# Recognition of a Sigma-70 Region 2 Domain by a Minibinder

A helical surface that mixes leucine, valine and alanine with arginine and glutamine poses a double problem. A partner must cover the nonpolar groups while leaving the polar ones either solvated or paired. Such was the site on the RNA polymerase sigma-70 region 2 domain-containing protein from an unclassified Pseudoclavibacter, the target of a 70-residue minibinder with two helices and a long C-terminal loop.

Target sequence: MHVELWPGARRRAMSTVVAERPRADGGSESGDERLDADLVLVGSGDRAALSRLYDALSPTMFALALRLLNREDRAQEATTHAWLTIWQCAPRLPQGRARQTILAATVRSVSKLAEVE

Starting binder sequence: MKLSPEDREIVKALADFFDSLIDSATSDAASARGYDRVFAQLLRFLDRADTRRPFHPGGFFFLLDRQKER

Backbone model:
């Protein structure tokens, strides 16, 4: 398919995705701080926090998984597996750096699916 | 999936990093330098992501609802 990527999945997704942040909140990395807080809440069983993380990160996770697997169905499986892993493991994850942690979990899920092929 | 040897090494390093976060029960494995390296490795894959793939967010919500009953 030749359609446009996720809005946030282009090269430099970090710089262009986010039209973005309304600077009303002081602007720069406060989005990542929100993700960090939500991951702690997920570790406490907070489903609304999981939904917020899902909305914020799933496009990026999917683009990453698709880049590595070259198949949409496999990328969806890897993304779903990563979210299950985060839900189960969040109580044991360190605080901070939720974006990097969740994206690393995505690559881990890709690795496990690739072994099956 | 066929990755270059270099990309396969990075994939393994990122997977091992995540496992170390949950296995060590310690934040020592997750030093600031470790996270900076992980971030750079992730961006290299995202920088090369194929921009022509379709976007299908609805499937993720369906799967999540089945898992969580909501």
């Amino acid at each position: 398919m030749h359609v446009e990527l996720w809005p946030g999945a282009r090269r430099r997704a970090m710089s262009t995705v986010v039209a973005e942040r309304p600077r009303a909140d002081g602007g720069s990395e406060s989005g990542d701080e929100r993700l960090d807080a939500d991951l702690v809440l997920v570790g406490s069983g907070d489903r609304a926090a999981l939904s917020r993380l899902y909305d914020a990160l799933s496009p990026t996770m999917f683009a990453l998984a698709l880049r590595l697997l070259n198949r949409e169905d496999r990328a969806q499986e890897a993304t779903t597996h990563a979210w299950l892993t985060i839900w189960q493991c969040a109580p044991r994850l360190p605080q901070g750096r939720a974006r990097q942690t969740i994206l690393a979990a995505t690559v881990r899920s890709v690795s496990k699916l690739a072994e099956v092929e | 999936m066929k990755l270059s040897p270099e990309d396969r090494e990075i994939v393994k390093a990122l997977a091992d990093f995540f496992d170390s976060l949950i296995d060590s029960a310690t934040s020592d494995a997750a030093s600031a330098r470790g996270y900076d390296r992980v971030f750079a490795q992730l961006l290299r894959f995202l920088d090369r992501a194929d921009t022509r793939r379709p976007f299908h967010p609805g499937g993720f919500f369906f799967l999540l609802d089945r898992q969580k009953e909501r």

All structures and effects described here came from computation, with no experimental measurement. Each mutant was made from, and compared with, the best design up to that point, called the parent sequence. Substitutions were always in the binder.

## The rim and the middle of helix 2

The first mutant combined M1I, L21N, A30G and F61M. Binder M1 had touched target A114 and formed a backbone hydrogen bond to E117, while L21 lay against target L93, P94 and T101, A30 against P94, and F61 against Y54. The set was predicted to destabilize the complex greatly. No reliable binding geometry emerged. An amide on the nonpolar patch beneath L21 was a plausible cause, though no substitution was isolated.

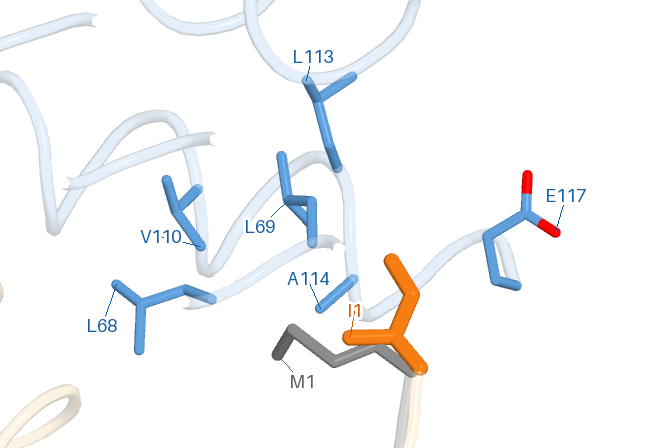
M1I near target L68, L69, A114 and E117, with the old side chain in gray, the new one in orange and target residues in blue. Only one of the repeated predictions is pictured each time, with dashes for its possible hydrogen bonds; the description keeps to bonds found in a majority of the models.

R52Y and R53P altered the loop, where R52 had no lasting partner and R53 rested on target L66. A large destabilization was predicted, and the binder could not be placed with confidence. Proline may have removed the contact or restricted the backbone, but the tyrosine could also have contributed.

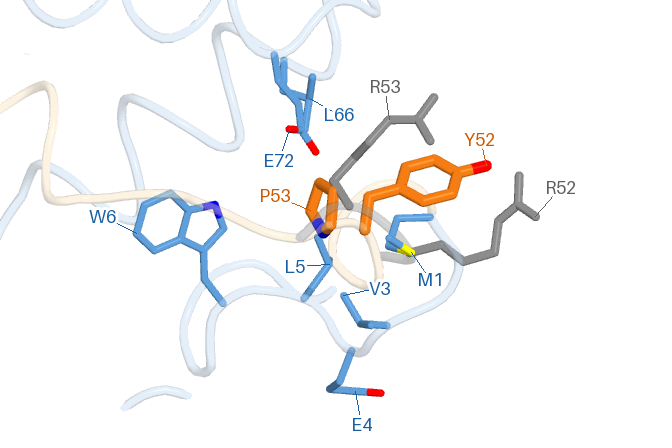
R52Y and R53P laid onto the parent pose, near target W6, L66 and E72.

L42T changed a helix 2 leucine that lay against target Q100 and L103. It was predicted to stabilize the complex, and the mutant became the parent sequence. The binder shifted so that T42 met target L64 and L103, V38 reached Q100, and L46 reached A63. Binder Y35 lost its hydrogen bond to target T101, and F39 left Q100. The smaller side chain probably let the helix settle differently.

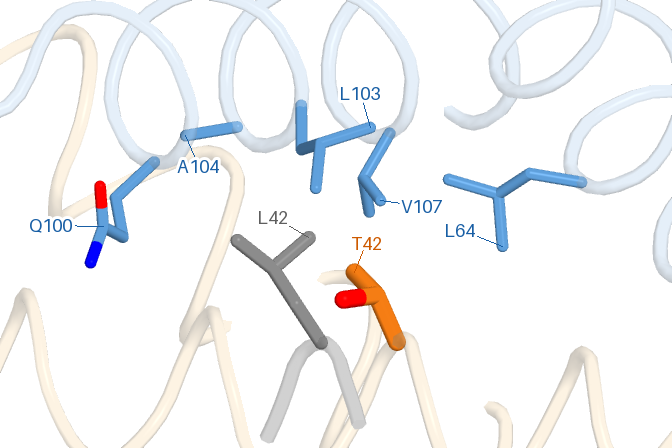
L42T among target L64, Q100, L103, A104 and V107.

## The helical faces

I22S and S24P lay at the end of helix 1, where I22 touched target C89 and S24 had no regular contact. Together they were predicted to destabilize the complex strongly. S22 still reached C89 and P24 met target R92, but the contacts newly made by binder V38 and L46 disappeared. Either the loss of nonpolar surface or a constrained turn might have been responsible.

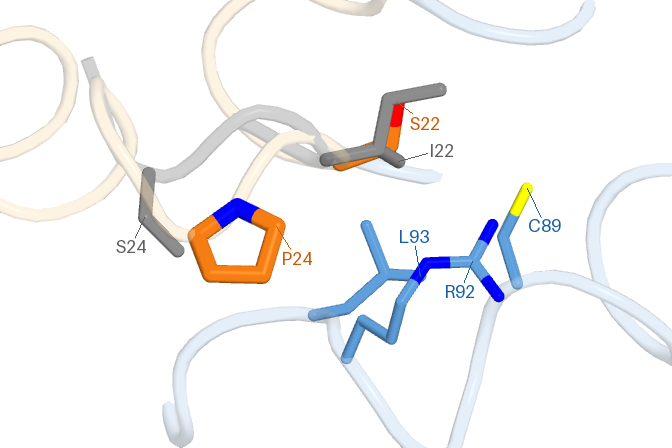
I22S and S24P beside target C89, R92 and L93.

The next mutant carried M1S, A15S, Y35L and F39D. In the parent sequence, M1 touched target L69 and A114, A15 touched R108, Y35 lay along R97 and Q100, and F39 met P22. The calculation predicted a more stable complex, and all four were carried forward.

S1 had no steady partner, S15 stayed against target R108, and L35 fitted among target P94, R97, Q100 and T101. D39 formed a salt bridge with target R99 and a hydrogen bond to Q100. In the shifted pose, binder D19 also paired with target K112. A carboxylate facing this basic stretch probably helped, as may the leucine's fit, but the gain could be assigned only to the group.

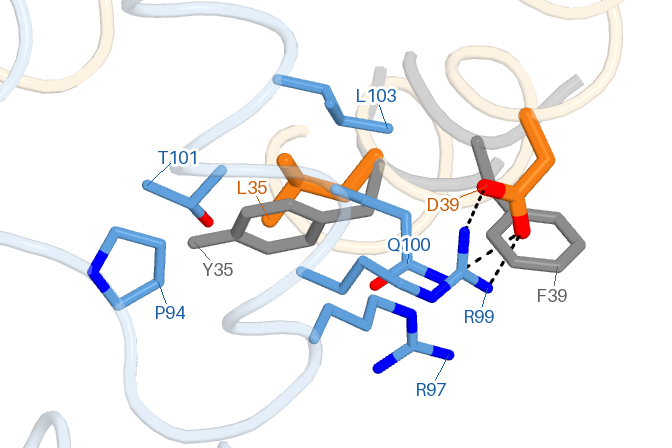
Y35L and F39D near target P94, R97, R99 and Q100, with the old binder laid onto the new pose.

L14R replaced a helix 1 leucine resting on target V107. This substitution alone was predicted to destabilize the complex severely, and no dependable pose remained. The likely reason was the cost of forcing a long, charged side chain against a nonpolar surface.

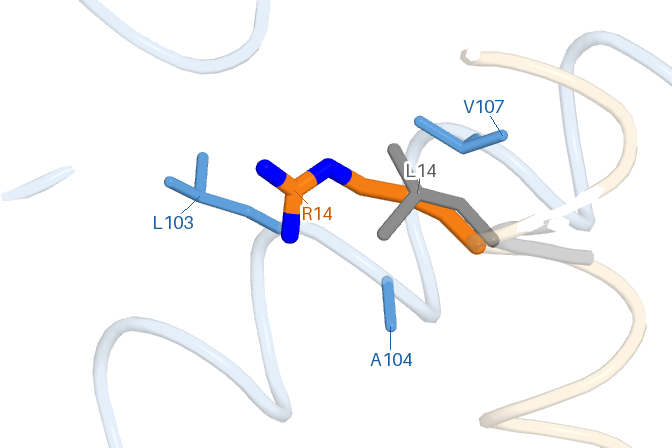
L14R facing target L103, A104 and V107.

## The C-terminal loop and helix 2

L35N, D36G, F55M and F60K came together. L35 had occupied the patch around target P94 and Q100, and D36 had paired with R97. In the loop, F55 touched target Y54, S58, F62, Q76 and T79, and F60 touched Y54, W83 and L84. The predicted destabilization was large, with no trustworthy pose to inspect. Lost packing, a lost salt bridge and a glycine within a helix were all possible causes.

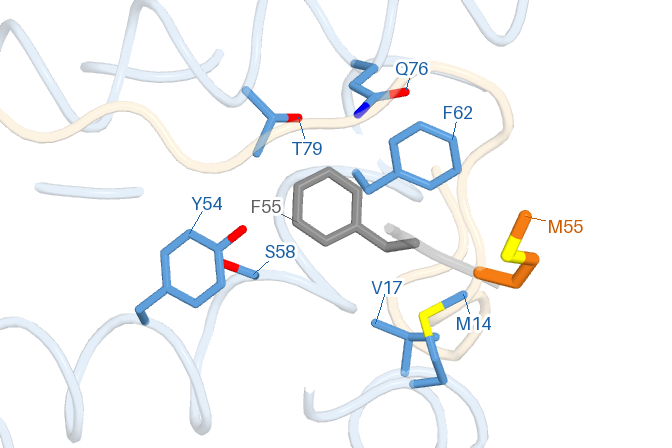
F55M laid onto the parent pose, near target Y54, S58, F62, Q76 and T79.

Another mutant introduced D50E, F55D, F61E and F62E. D50 had grazed target A63, F55 held the contacts just described, F61 touched target S51 and Y54, and binder F62 touched target W6. Predicted stability was essentially unchanged, and the parent sequence was retained. None of the new residues kept a steady contact, and binder R53 lost a salt bridge to target E72, although Q67 reached target L84. The loop's aromatic contacts apparently contributed little, unless added negative charge compensated for them.

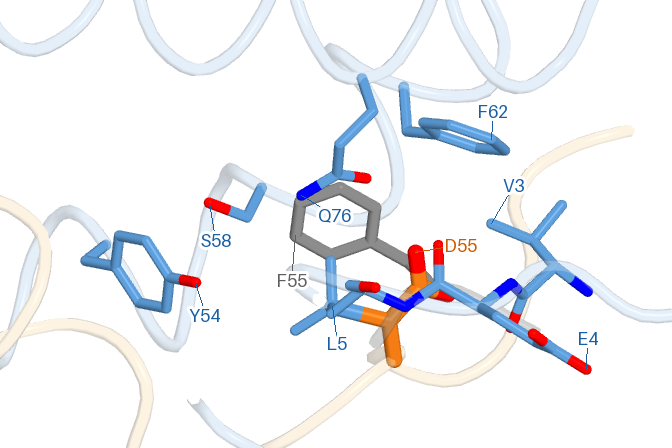
F55D near target Y54, S58, F62 and Q76.

## The helical core and its flanks

I22E was paired with the reversion T42L. I22 had touched target C89 and made a backbone hydrogen bond to R92, while T42 only brushed target L64, L103 and V107. The pair was predicted to destabilize the complex greatly. E22 kept C89 but not the hydrogen bond, L42 returned to target Q100 and L103, and binder D19 parted from target K112. The result agreed with the earlier preference for threonine at 42, though a charge at 22 may have added to the cost.

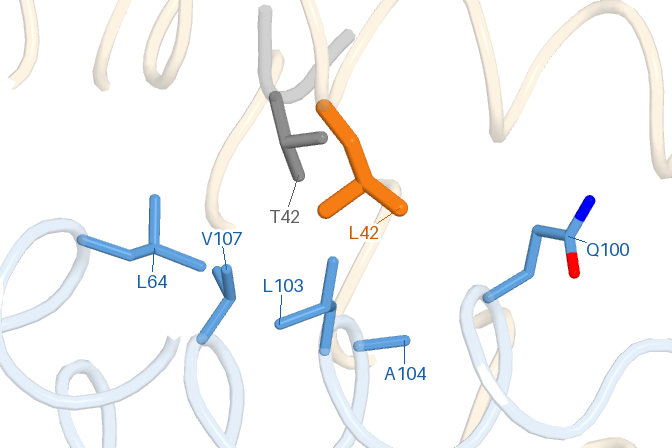
T42L among target L64, Q100, L103, A104 and V107.

F18V and L64A shortened two side chains. F18 had nestled among target T85, I86, L93, A104, A105 and R108, and binder L64 had touched target L50 and W87. A far less stable complex was predicted, without a well-defined pose. Valine probably could not fill the space left by the ring, although its effect was not separated from that of L64A.

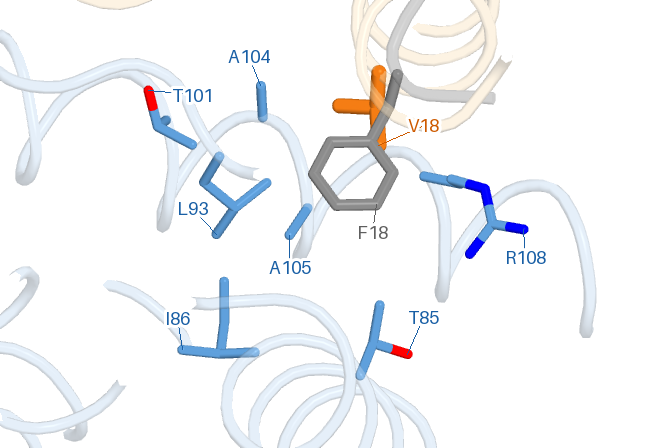
F18V surrounded by target T85, I86, L93, A104, A105 and R108.

D47M changed a helix 2 aspartate with no persistent target contact. It was predicted to destabilize the complex strongly. M47 just reached target E77, the binder shifted, and loop residues R53 and H56 lost their polar links to target E72 and Q76. The local contacts did not explain so large an effect; losing negative charge near an arginine-rich target was one possibility.

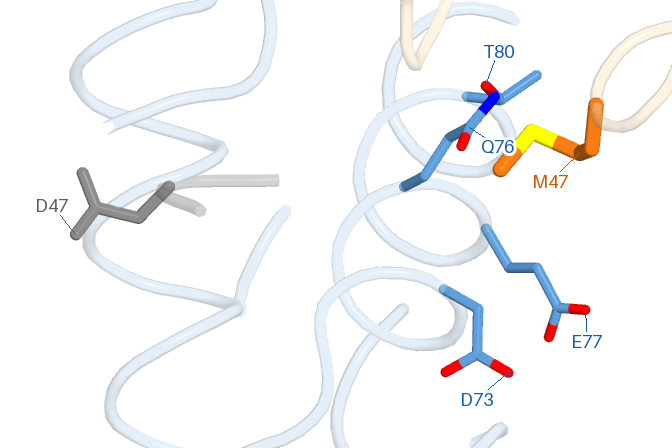
D47M near target D73, Q76, E77 and T80, with the old binder laid onto the new pose.

L43D and D50E lay on the same helix, where L43 had no steady partner and D50 skimmed target A63. The pair was predicted to stabilize the complex and entered the parent sequence. Neither new residue held a contact. The pose shifted, however, giving binder L35 a backbone hydrogen bond to target R97 and bringing V38 onto A104 and T42 onto L103, while some other packing was lost. The benefit was presumably indirect, perhaps from exchanging an unused leucine for a negative charge.

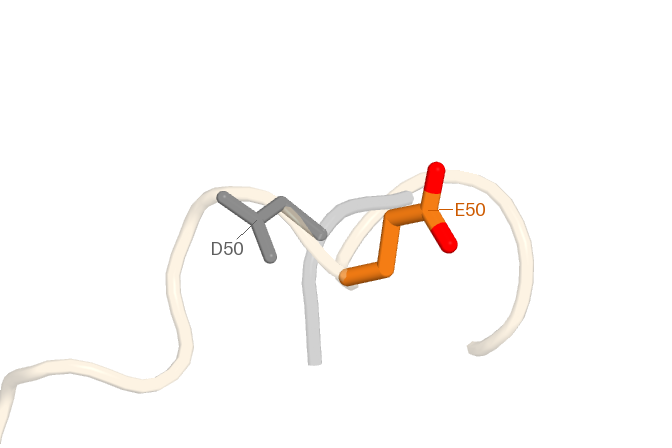
D50E with the old binder laid onto the new pose and no target residue close enough to draw.

## Along the target from R97 to V107

A32E replaced an alanine in glancing contact with target R97. The complex was predicted to be about as stable as before, and the substitution was not kept. E32 did form a salt bridge with R97, but binder D36 already paired with that arginine, and a second carboxylate may only have repaid its own desolvation.

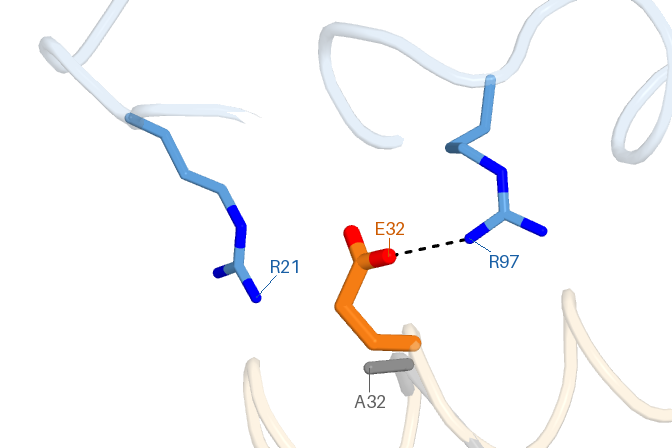
A32E near target R21 and R97, with the old binder laid onto the new pose.

L14V was combined with R52Y. L14 had rested on target V107, and R52 had no regular contact. This mutant was predicted to destabilize the complex. V14 touched target A104 and V107, but the binder moved, losing the hydrogen bond from L35 to target R97 and the contact of T42 with L103. The shorter, branched valine may have seated helix 1 less well, although R52Y could not be excluded.

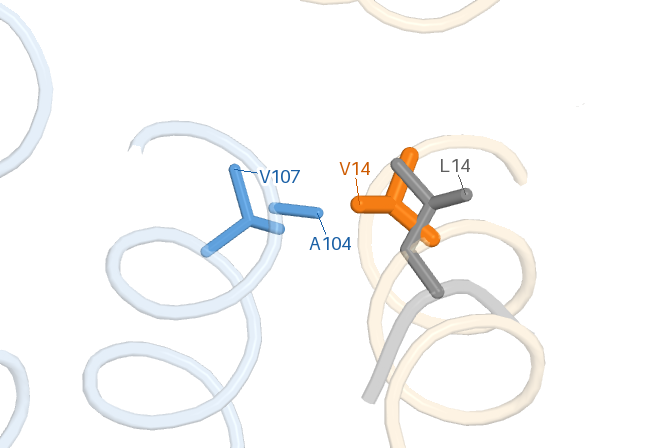
L14V beside target A104 and V107.

D23N and A32E changed an aspartate with no lasting partner and the alanine at the edge of target R97. Predicted stability hardly moved, so the parent sequence stood. N23 remained free, E32 again paired with R97, and binder F61 met target Y54. The extra ion pair again seemed to offer little.

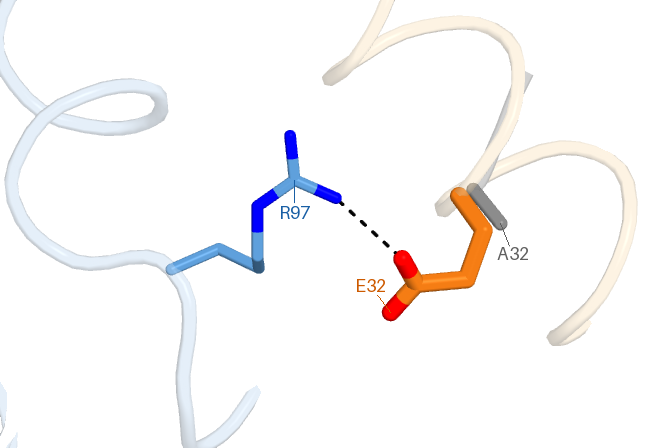
A32E beside target R97.

L21E, V38I, F61G and F62I were introduced together. L21 had lain on target P94 and V38 on Q100 and A104, while F61 had no steady contact and F62 grazed target Y54. Severe destabilization was predicted, and no credible pose was found. Because positions 61 and 62 had tolerated change before, the charge at 21 or added bulk at 38 seemed the likelier cause.

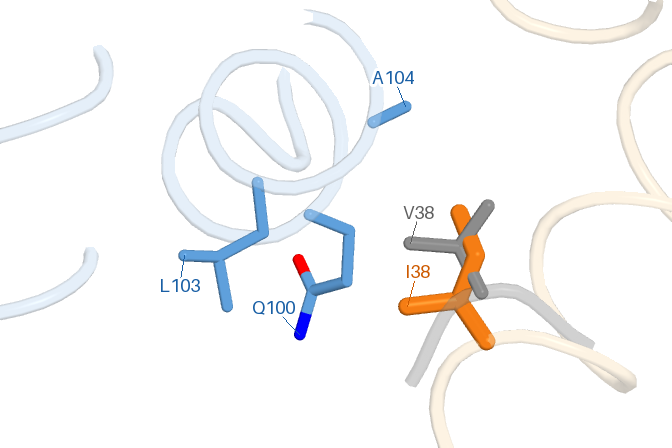
V38I laid onto the parent pose, facing target Q100, L103 and A104.

## The interface as a whole

The best design carried M1S, A15S, Y35L, F39D, L42T, L43D and D50E. Its interface was modelled with confidence, and its complex was predicted to be far more stable than the starting one.

Final binder sequence: SKLSPEDREIVKALSDFFDSLIDSATSDAASARGLDRVDAQTDRFLDRAETRRPFHPGGFFFLLDRQKER

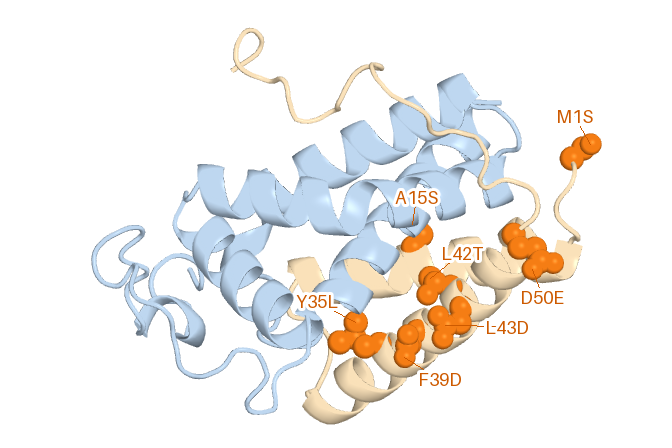
The final complex, with the target in pale blue, the binder in pale orange and side chains that differ from the start as orange spheres.

The predictions favored a nonpolar face on binder helix 1, with V11 and L14 over target V107, a large ring at 18 among target T85, L93 and A104, and L21 and I22 against target P94 and C89. On helix 2 they favored aliphatic residues at 35 and 38 near target Q100, the compact threonine over leucine at 42, and F45 and L46 over target L64. Carboxylates bordered this core, with D19 at target R108 and K112, D36 at R97, and D39 at Q100. Acidic residues at 43, 47 and 50 were also part of the favored design, despite having no steady partners.

The clearest things to avoid were arginine at 14 and methionine in place of D47. Mutants that shrank F18 or put polar residues at 21 or 22 were also disfavored, though always alongside other substitutions. A second salt bridge to target R97 and the loop aromatics at 55, 61 and 62 brought little predicted benefit, so the models placed most of the weight on two closely fitted helices with an acidic border.